# Fitting a nanobody to a charged helical surface

How does a binder hold on to helices where oily side chains lie beside glutamate, lysine and arginine? It has to cover the nonpolar surface while finding partners for any polar groups it takes out of water. This site on an LXG domain-containing protein from Oceanobacillus poses that problem for a nanobody. All structures and binding outcomes here are computed, not measured in a laboratory.

Target sequence: MPLSDNYKATDLALVMQEYERLFSATEKVFQMADTAQFELQGNAILEINGALENLSILNRKKKDADAVKPINEDIRRHMF

Starting nanobody: QVQLQESGGGLVQAGSSLRLACAATGSSVSRYAIGWYRQAPGKQRGMVAIIYRMGYTLYADSVKGRFTISRDNAKNTVYLQMNSLKPEDTATYYCHAKLIGVGFDPNGTIEYWGQGTQVTVSS

Computed backbone of the complex, before any changes:
């Protein structure tokens, strides 16, 4: 699915920043497993959650914008 | 940790095409957001194109439809195909690699730059 199905096109640069955060956190998670050093597991969980929360907010903005578009297009069609 | 070497620049006529290559060593291009930036004399360095780790591409408005960024993981190289070149595209082109979220800090970044390749477009 295109990212623009789930996010506003004007937000895609912000969306990519959150994806990059997820990639970085995931690499650290696997490094923890590989080295058996888990002191920062809480930090990794918080980073992943923060990135997902930001993506959820950006997705909500898209859903809210889409809800307005169908109403506006219907009104426009009936006025002309 | 990654080292970047640009190639493919040169002097060409307006309307011509060039393909820039950014060969990476020391690490895989797939581990970074990779981009092309350019700087003309007297101007600030500006973004031209970025390819993110998940494959999404972003372009400056001035190059949309004319330039294409791509990544070849097998050759560990990122390309910039530049078509319909204009004198305004004359600049030094730099390859750039970026890590975001370093140290579990959403603002934490590490950046790597190549030395640049000159593109000159004559009218």

Numbering runs sequentially along each chain, without an antibody scheme. In the starting model, the nanobody's CDR1 loop forms a salt bridge with target E27, CDR2 covers the area around target M16 and E20, and CDR3 reaches from target Q17 to E47. Each trial makes replacements in the nanobody and is compared with the baseline, the best design so far.

## CDR3 along the polar surface

Trial 1. What does L99F do in CDR3?

Result: Predicted affinity rises, and F99 enters the baseline. L99 has no stable target contact, whereas the larger ring grazes target S24 and E27. Binder V102 settles against target S24, A25 and K28, although binder R31 loses its salt bridge to target E27. The benefit may come largely from reseating the loop.

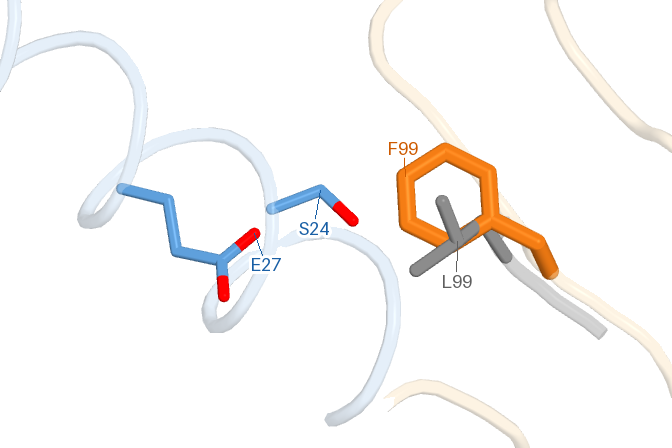
L99F near target S24 and E27, with the old side chain gray, the new one orange and target residues blue. In every panel, a dashed line is a polar contact in that particular model; only those that persist from model to model count as bonds in the text.

Trial 2. How do the CDR3 replacements I100Y and G101N fare together?

Result: The pair comes out behind in the prediction and is dropped. Y100 keeps the backbone hydrogen bond to target S24 but loses isoleucine's contact with target Q17, while N101 only brushes target K28. Binder G103 loses its hydrogen bond to target E47, and binder D105 its salt bridge to target K28. Neither replacement can be blamed alone.

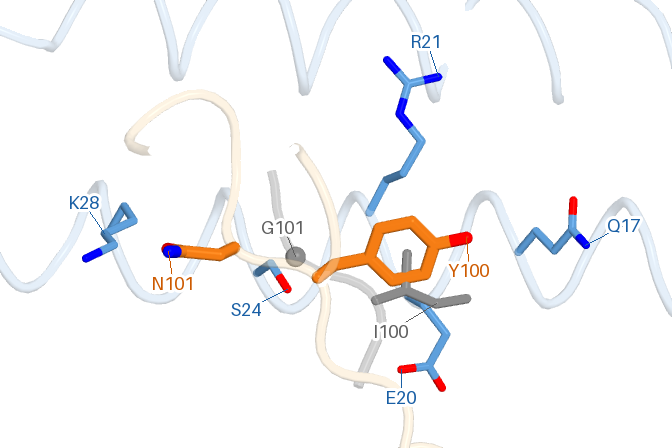
I100Y and G101N with target Q17, E20, R21, S24 and K28.

Trial 3. What follows from V102G with G103P in CDR3?

Result: Predicted binding is improved, and both are kept. Valine's packing disappears, but G102 takes over the backbone hydrogen bond to target E47 from position 103, where proline now rests against target R21. Binder F104 gains a backbone hydrogen bond to target N43, and the R31 salt bridge returns. Flexible glycine beside rigid proline may shape a better-fitting turn.

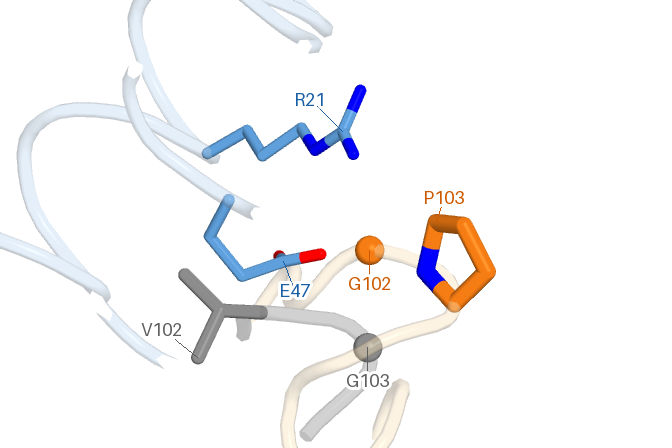
V102G and G103P with target R21 and E47, the old binder overlaid on the new pose.

Trial 4. What happens when F99W enlarges this CDR3 ring?

Result: Predicted affinity rises, so W99 joins the baseline. Phenylalanine lies against target S24; tryptophan also reaches target K28 and hydrogen-bonds to target E27. Its ring NH offers a donor that leucine and phenylalanine lack, which plausibly suits this acidic neighbor. Binder R53 also gains a salt bridge to target E27.

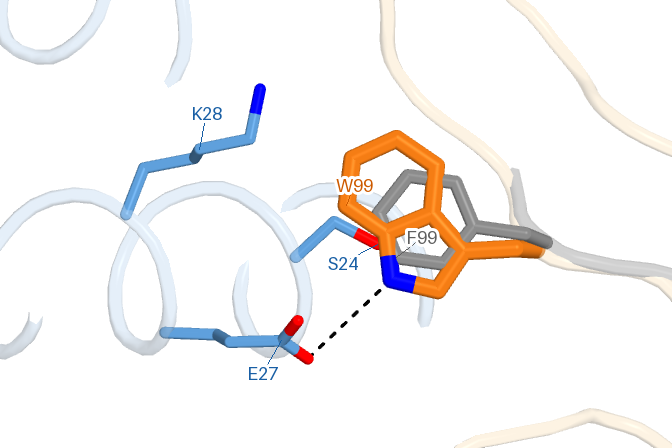
F99W with target S24, E27 and K28.

## The nonpolar patch and the CDR3 turn

Trial 5. How does Y56L in CDR2 affect the design?

Result: Predicted binding is greatly reduced, and Y56 stays. Tyrosine covers target L3, L12 and M16, a patch that the smaller leucine may fail to span. The variant cannot be placed reliably on the target, so its contacts are unknown.

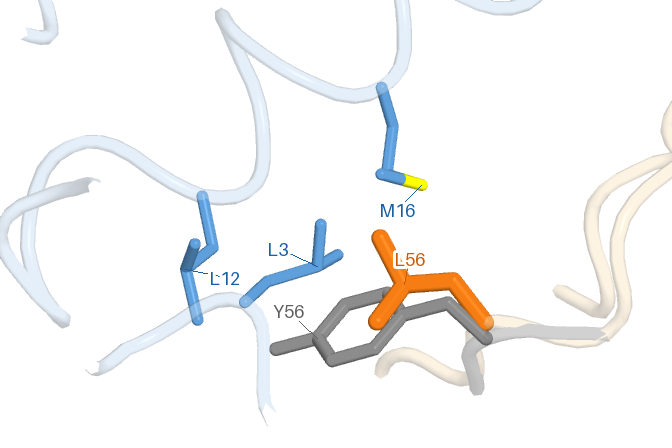
Y56L overlaid on the earlier pose, with target L3, L12 and M16.

Trial 6. What comes of adding a positive charge to CDR3 with G102K?

Result: Predicted affinity falls sharply, and the baseline stands. Lysine leans on target E47 without forming a salt bridge, and glycine's backbone hydrogen bond is gone. Binder F104 also loses its backbone bonds to target N43 and E47 and its packing against target L46. A side chain here seems to disturb the turn.

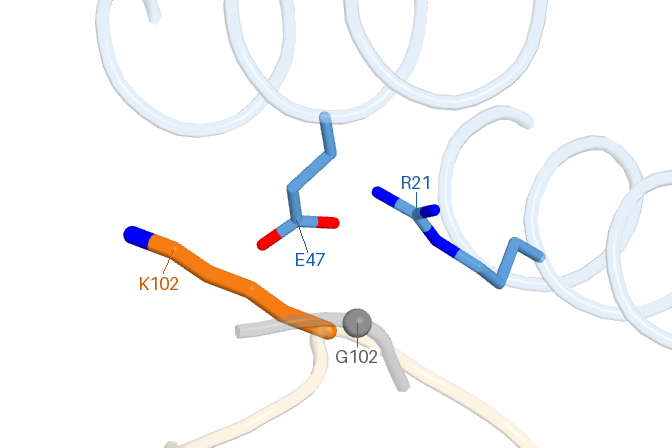
G102K with target R21 and E47.

Trial 7. What is the effect of L58F in CDR2?

Result: Predicted binding is essentially unchanged, so L58 remains. Leucine skims target A13, while phenylalanine lies against target L12, A13 and M16. The contacts do not explain why this extra nonpolar coverage brings no gain.

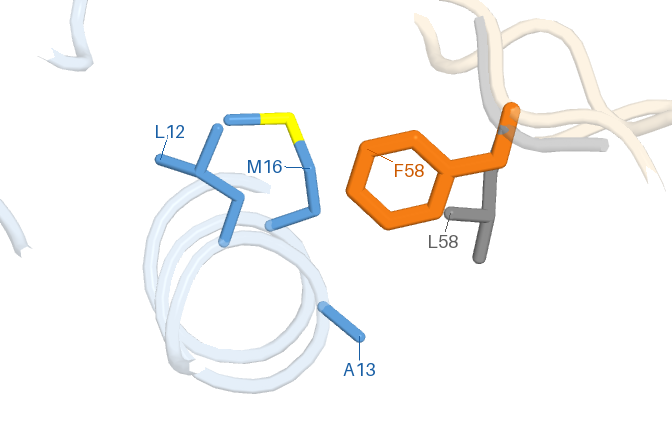
L58F with target L12, A13 and M16.

Trial 8. How does CDR3 respond to G101V with N107G?

Result: The pair comes out ahead in the prediction and is carried forward. V101, like glycine, makes only glancing contact, and G107 gives up asparagine's hydrogen bond to target K28. Binder P106 gains packing against target N43, while binder D105 trades a backbone bond to target E47 for packing. Loop shape may explain the gain, but the replacements' separate effects are unknown.

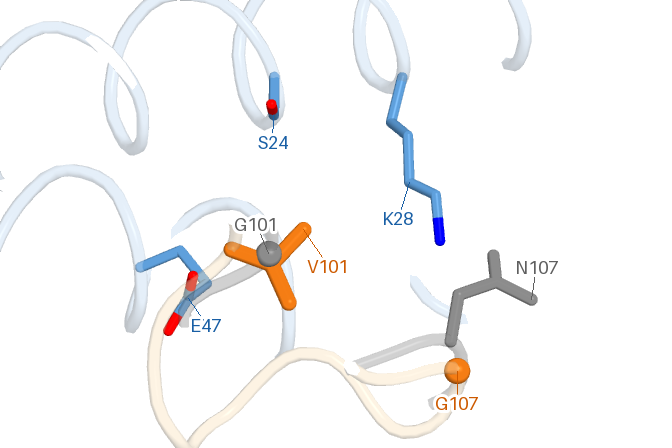
G101V and N107G with target S24, K28 and E47.

## Charged and aromatic contacts

Trial 9. What does the charge reversal D105R do in CDR3?

Result: Predicted affinity falls steeply, and D105 is retained. Aspartate sits against target K28 and E47, forming a salt bridge with the lysine. Arginine would put a bulky positive group there, a likely source of repulsion, though no dependable model of the variant complex emerges.

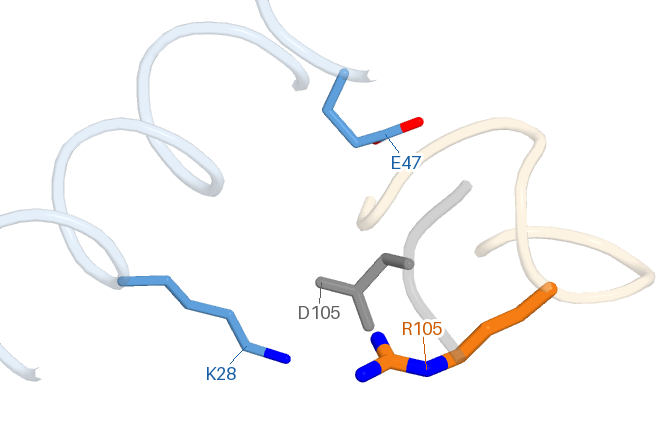
D105R overlaid on the earlier pose, with target K28 and E47.

Trial 10. How does F104L in CDR3 compare?

Result: Predicted binding is reduced, so F104 stays. Leucine preserves the backbone hydrogen bonds to target N43 and E47 and the packing against target L46 and E47. However, binder D105 now lies close to the like charge of target E47. That repulsion, or the loss of a broad ring, may account for the decline.

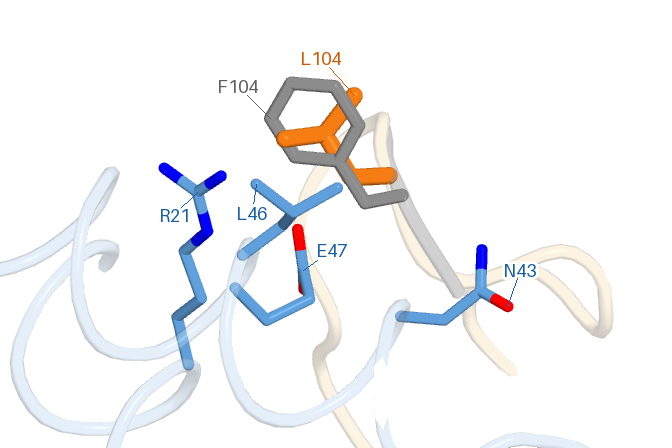
F104L with target R21, N43, L46 and E47.

Trial 11. What about M54Q in CDR2 combined with F104Y in CDR3?

Result: The prediction is about level, and neither is adopted. Q54 keeps methionine's contacts with target L3, M16 and Y19 but loses target F23. Y104 reproduces phenylalanine's contacts. Both may be tolerated, or their effects may cancel.

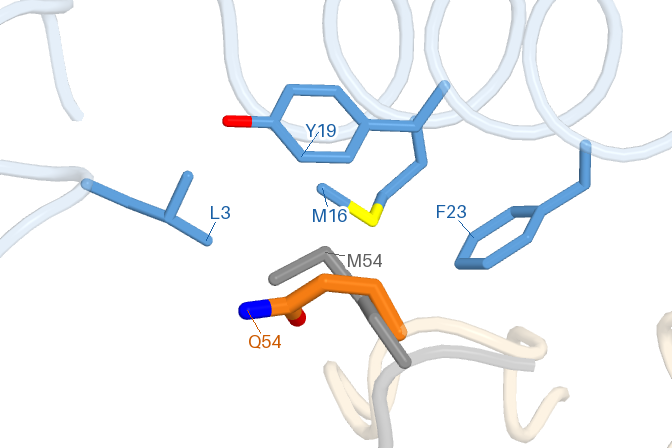
M54Q with target L3, M16, Y19 and F23.

## Around the target's glutamates

Trial 12. How does G102K fare now that CDR3 carries V101 and G107?

Result: It comes out far behind in the prediction and is discarded. Glycine's backbone bonds to target E47 in the baseline, whereas the lysine variant finds no trustworthy placement. The altered loop apparently still cannot accommodate it.

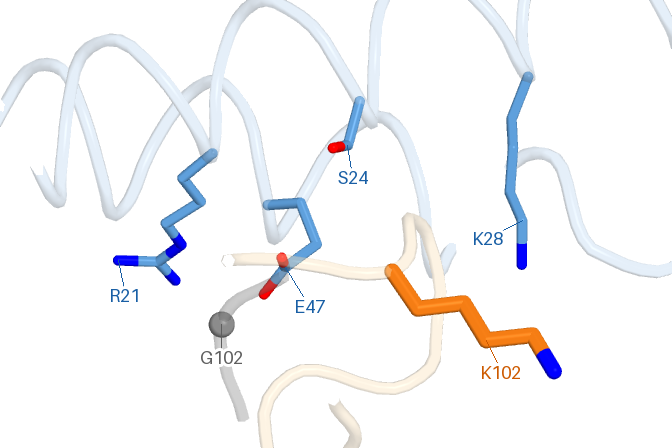
G102K overlaid on the earlier pose, with target R21, S24, K28 and E47.

Trial 13. What happens with R53Q in CDR2 plus V101L in CDR3?

Result: Predicted binding is severely reduced, and the baseline holds. R53 forms salt bridges with target E20 and E27, hydrogen-bonds to target E20 and S24, and lies against target F23; V101 hardly meets the target. Losing the positive charge is a plausible cause, but the variant's position is uncertain and L101 may contribute.

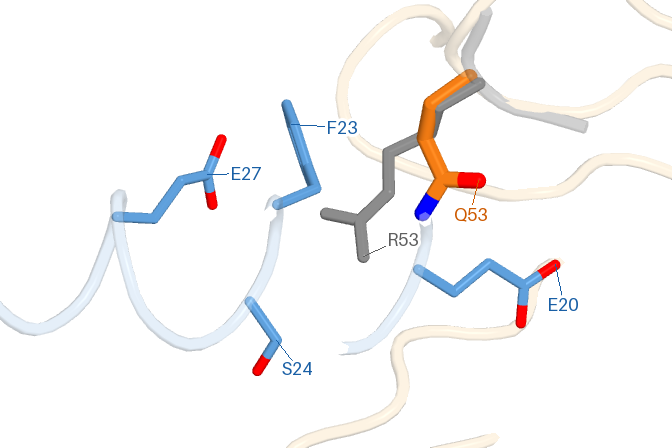
R53Q with target E20, F23, S24 and E27.

Trial 14. What does a negative charge, G102E, do in CDR3?

Result: Predicted affinity falls a long way, so G102 remains. Glutamate forms a salt bridge with target K28 in place of the backbone bond to target E47. The nanobody shifts, breaking the salt bridges from binder R31 to target E27 and binder R53 to target E20. Since either charge fares poorly here, backbone geometry probably matters more than charge.

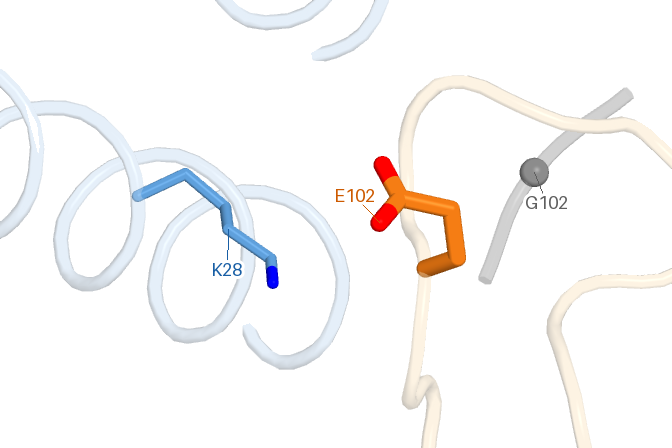
G102E with target K28, the old binder overlaid on the new pose.

Trial 15. How do Y52F in CDR2 and P103I in CDR3 perform?

Result: They finish far behind in the prediction, and both are dropped. In the baseline, Y52 rests on target M16 and E20, while P103 lightly touches target R21 and E47. The variant has no reliable bound arrangement. Losing tyrosine's hydroxyl, proline's rigidity or both could be responsible.

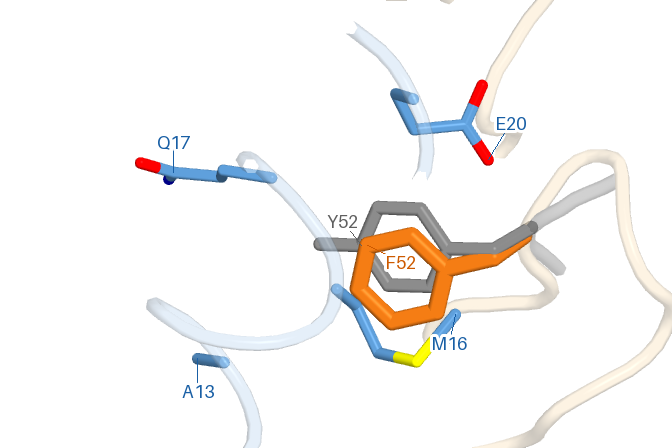
Y52F with target A13, M16, Q17 and E20.

Trial 16. What follows when A33S adds a hydroxyl to CDR1?

Result: Predicted binding is strongly reduced, and A33 stays. Both side chains only graze target E20. Yet binder R53 loses its salt bridge to that glutamate and its hydrogen bonds to the target's E20 backbone and S24, while binder W99 gains a bond to target S24. The hydroxyl may upset the neighboring polar network.

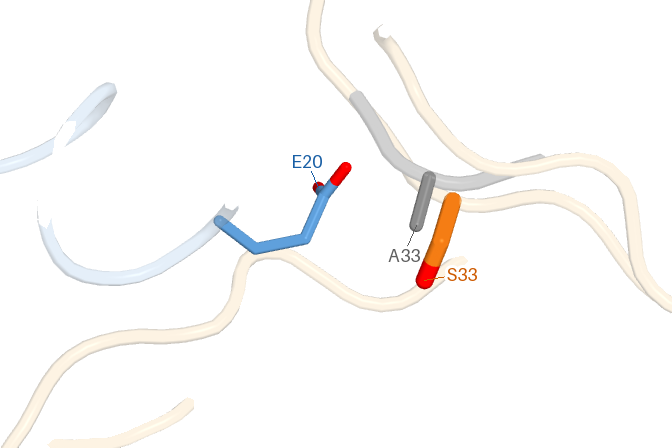
A33S with target E20.

## The whole interface

The best design is the baseline from trial 8, carrying L99W, G101V, V102G, G103P and N107G relative to the start. Its predicted binding is greatly improved over the starting nanobody, and its interface is modelled with confidence.

Final nanobody: QVQLQESGGGLVQAGSSLRLACAATGSSVSRYAIGWYRQAPGKQRGMVAIIYRMGYTLYADSVKGRFTISRDNAKNTVYLQMNSLKPEDTATYYCHAKWIVGPFDPGGTIEYWGQGTQVTVSS

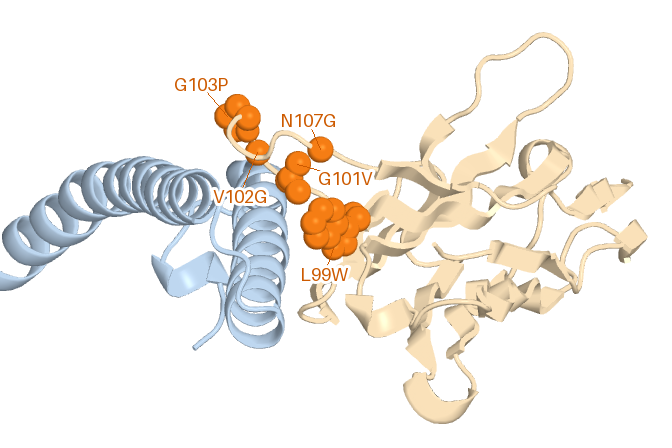
The final complex, with the target pale blue, the binder pale orange and side chains that differ from the start as orange spheres.

## What this target wants

The predictions favor an aromatic residue at binder position 56 over the nonpolar patch, alongside packing from Y52 and M54. On the polar surface they favor complementary partners: binder R53 for target E20 and E27, binder R31 for target E27, and binder D105 for target K28. In CDR3, they prefer tryptophan at 99 for packing and hydrogen bonding, glycine at 102 beside proline, and an aromatic ring at 104, with the backbone bonding to target N43 and E47.

They argue against charged side chains at binder position 102, charge reversal at 105, leucine at 56 or 104, and serine at 33. An added contact is no guarantee of higher predicted affinity, especially when it comes at the expense of the existing polar network.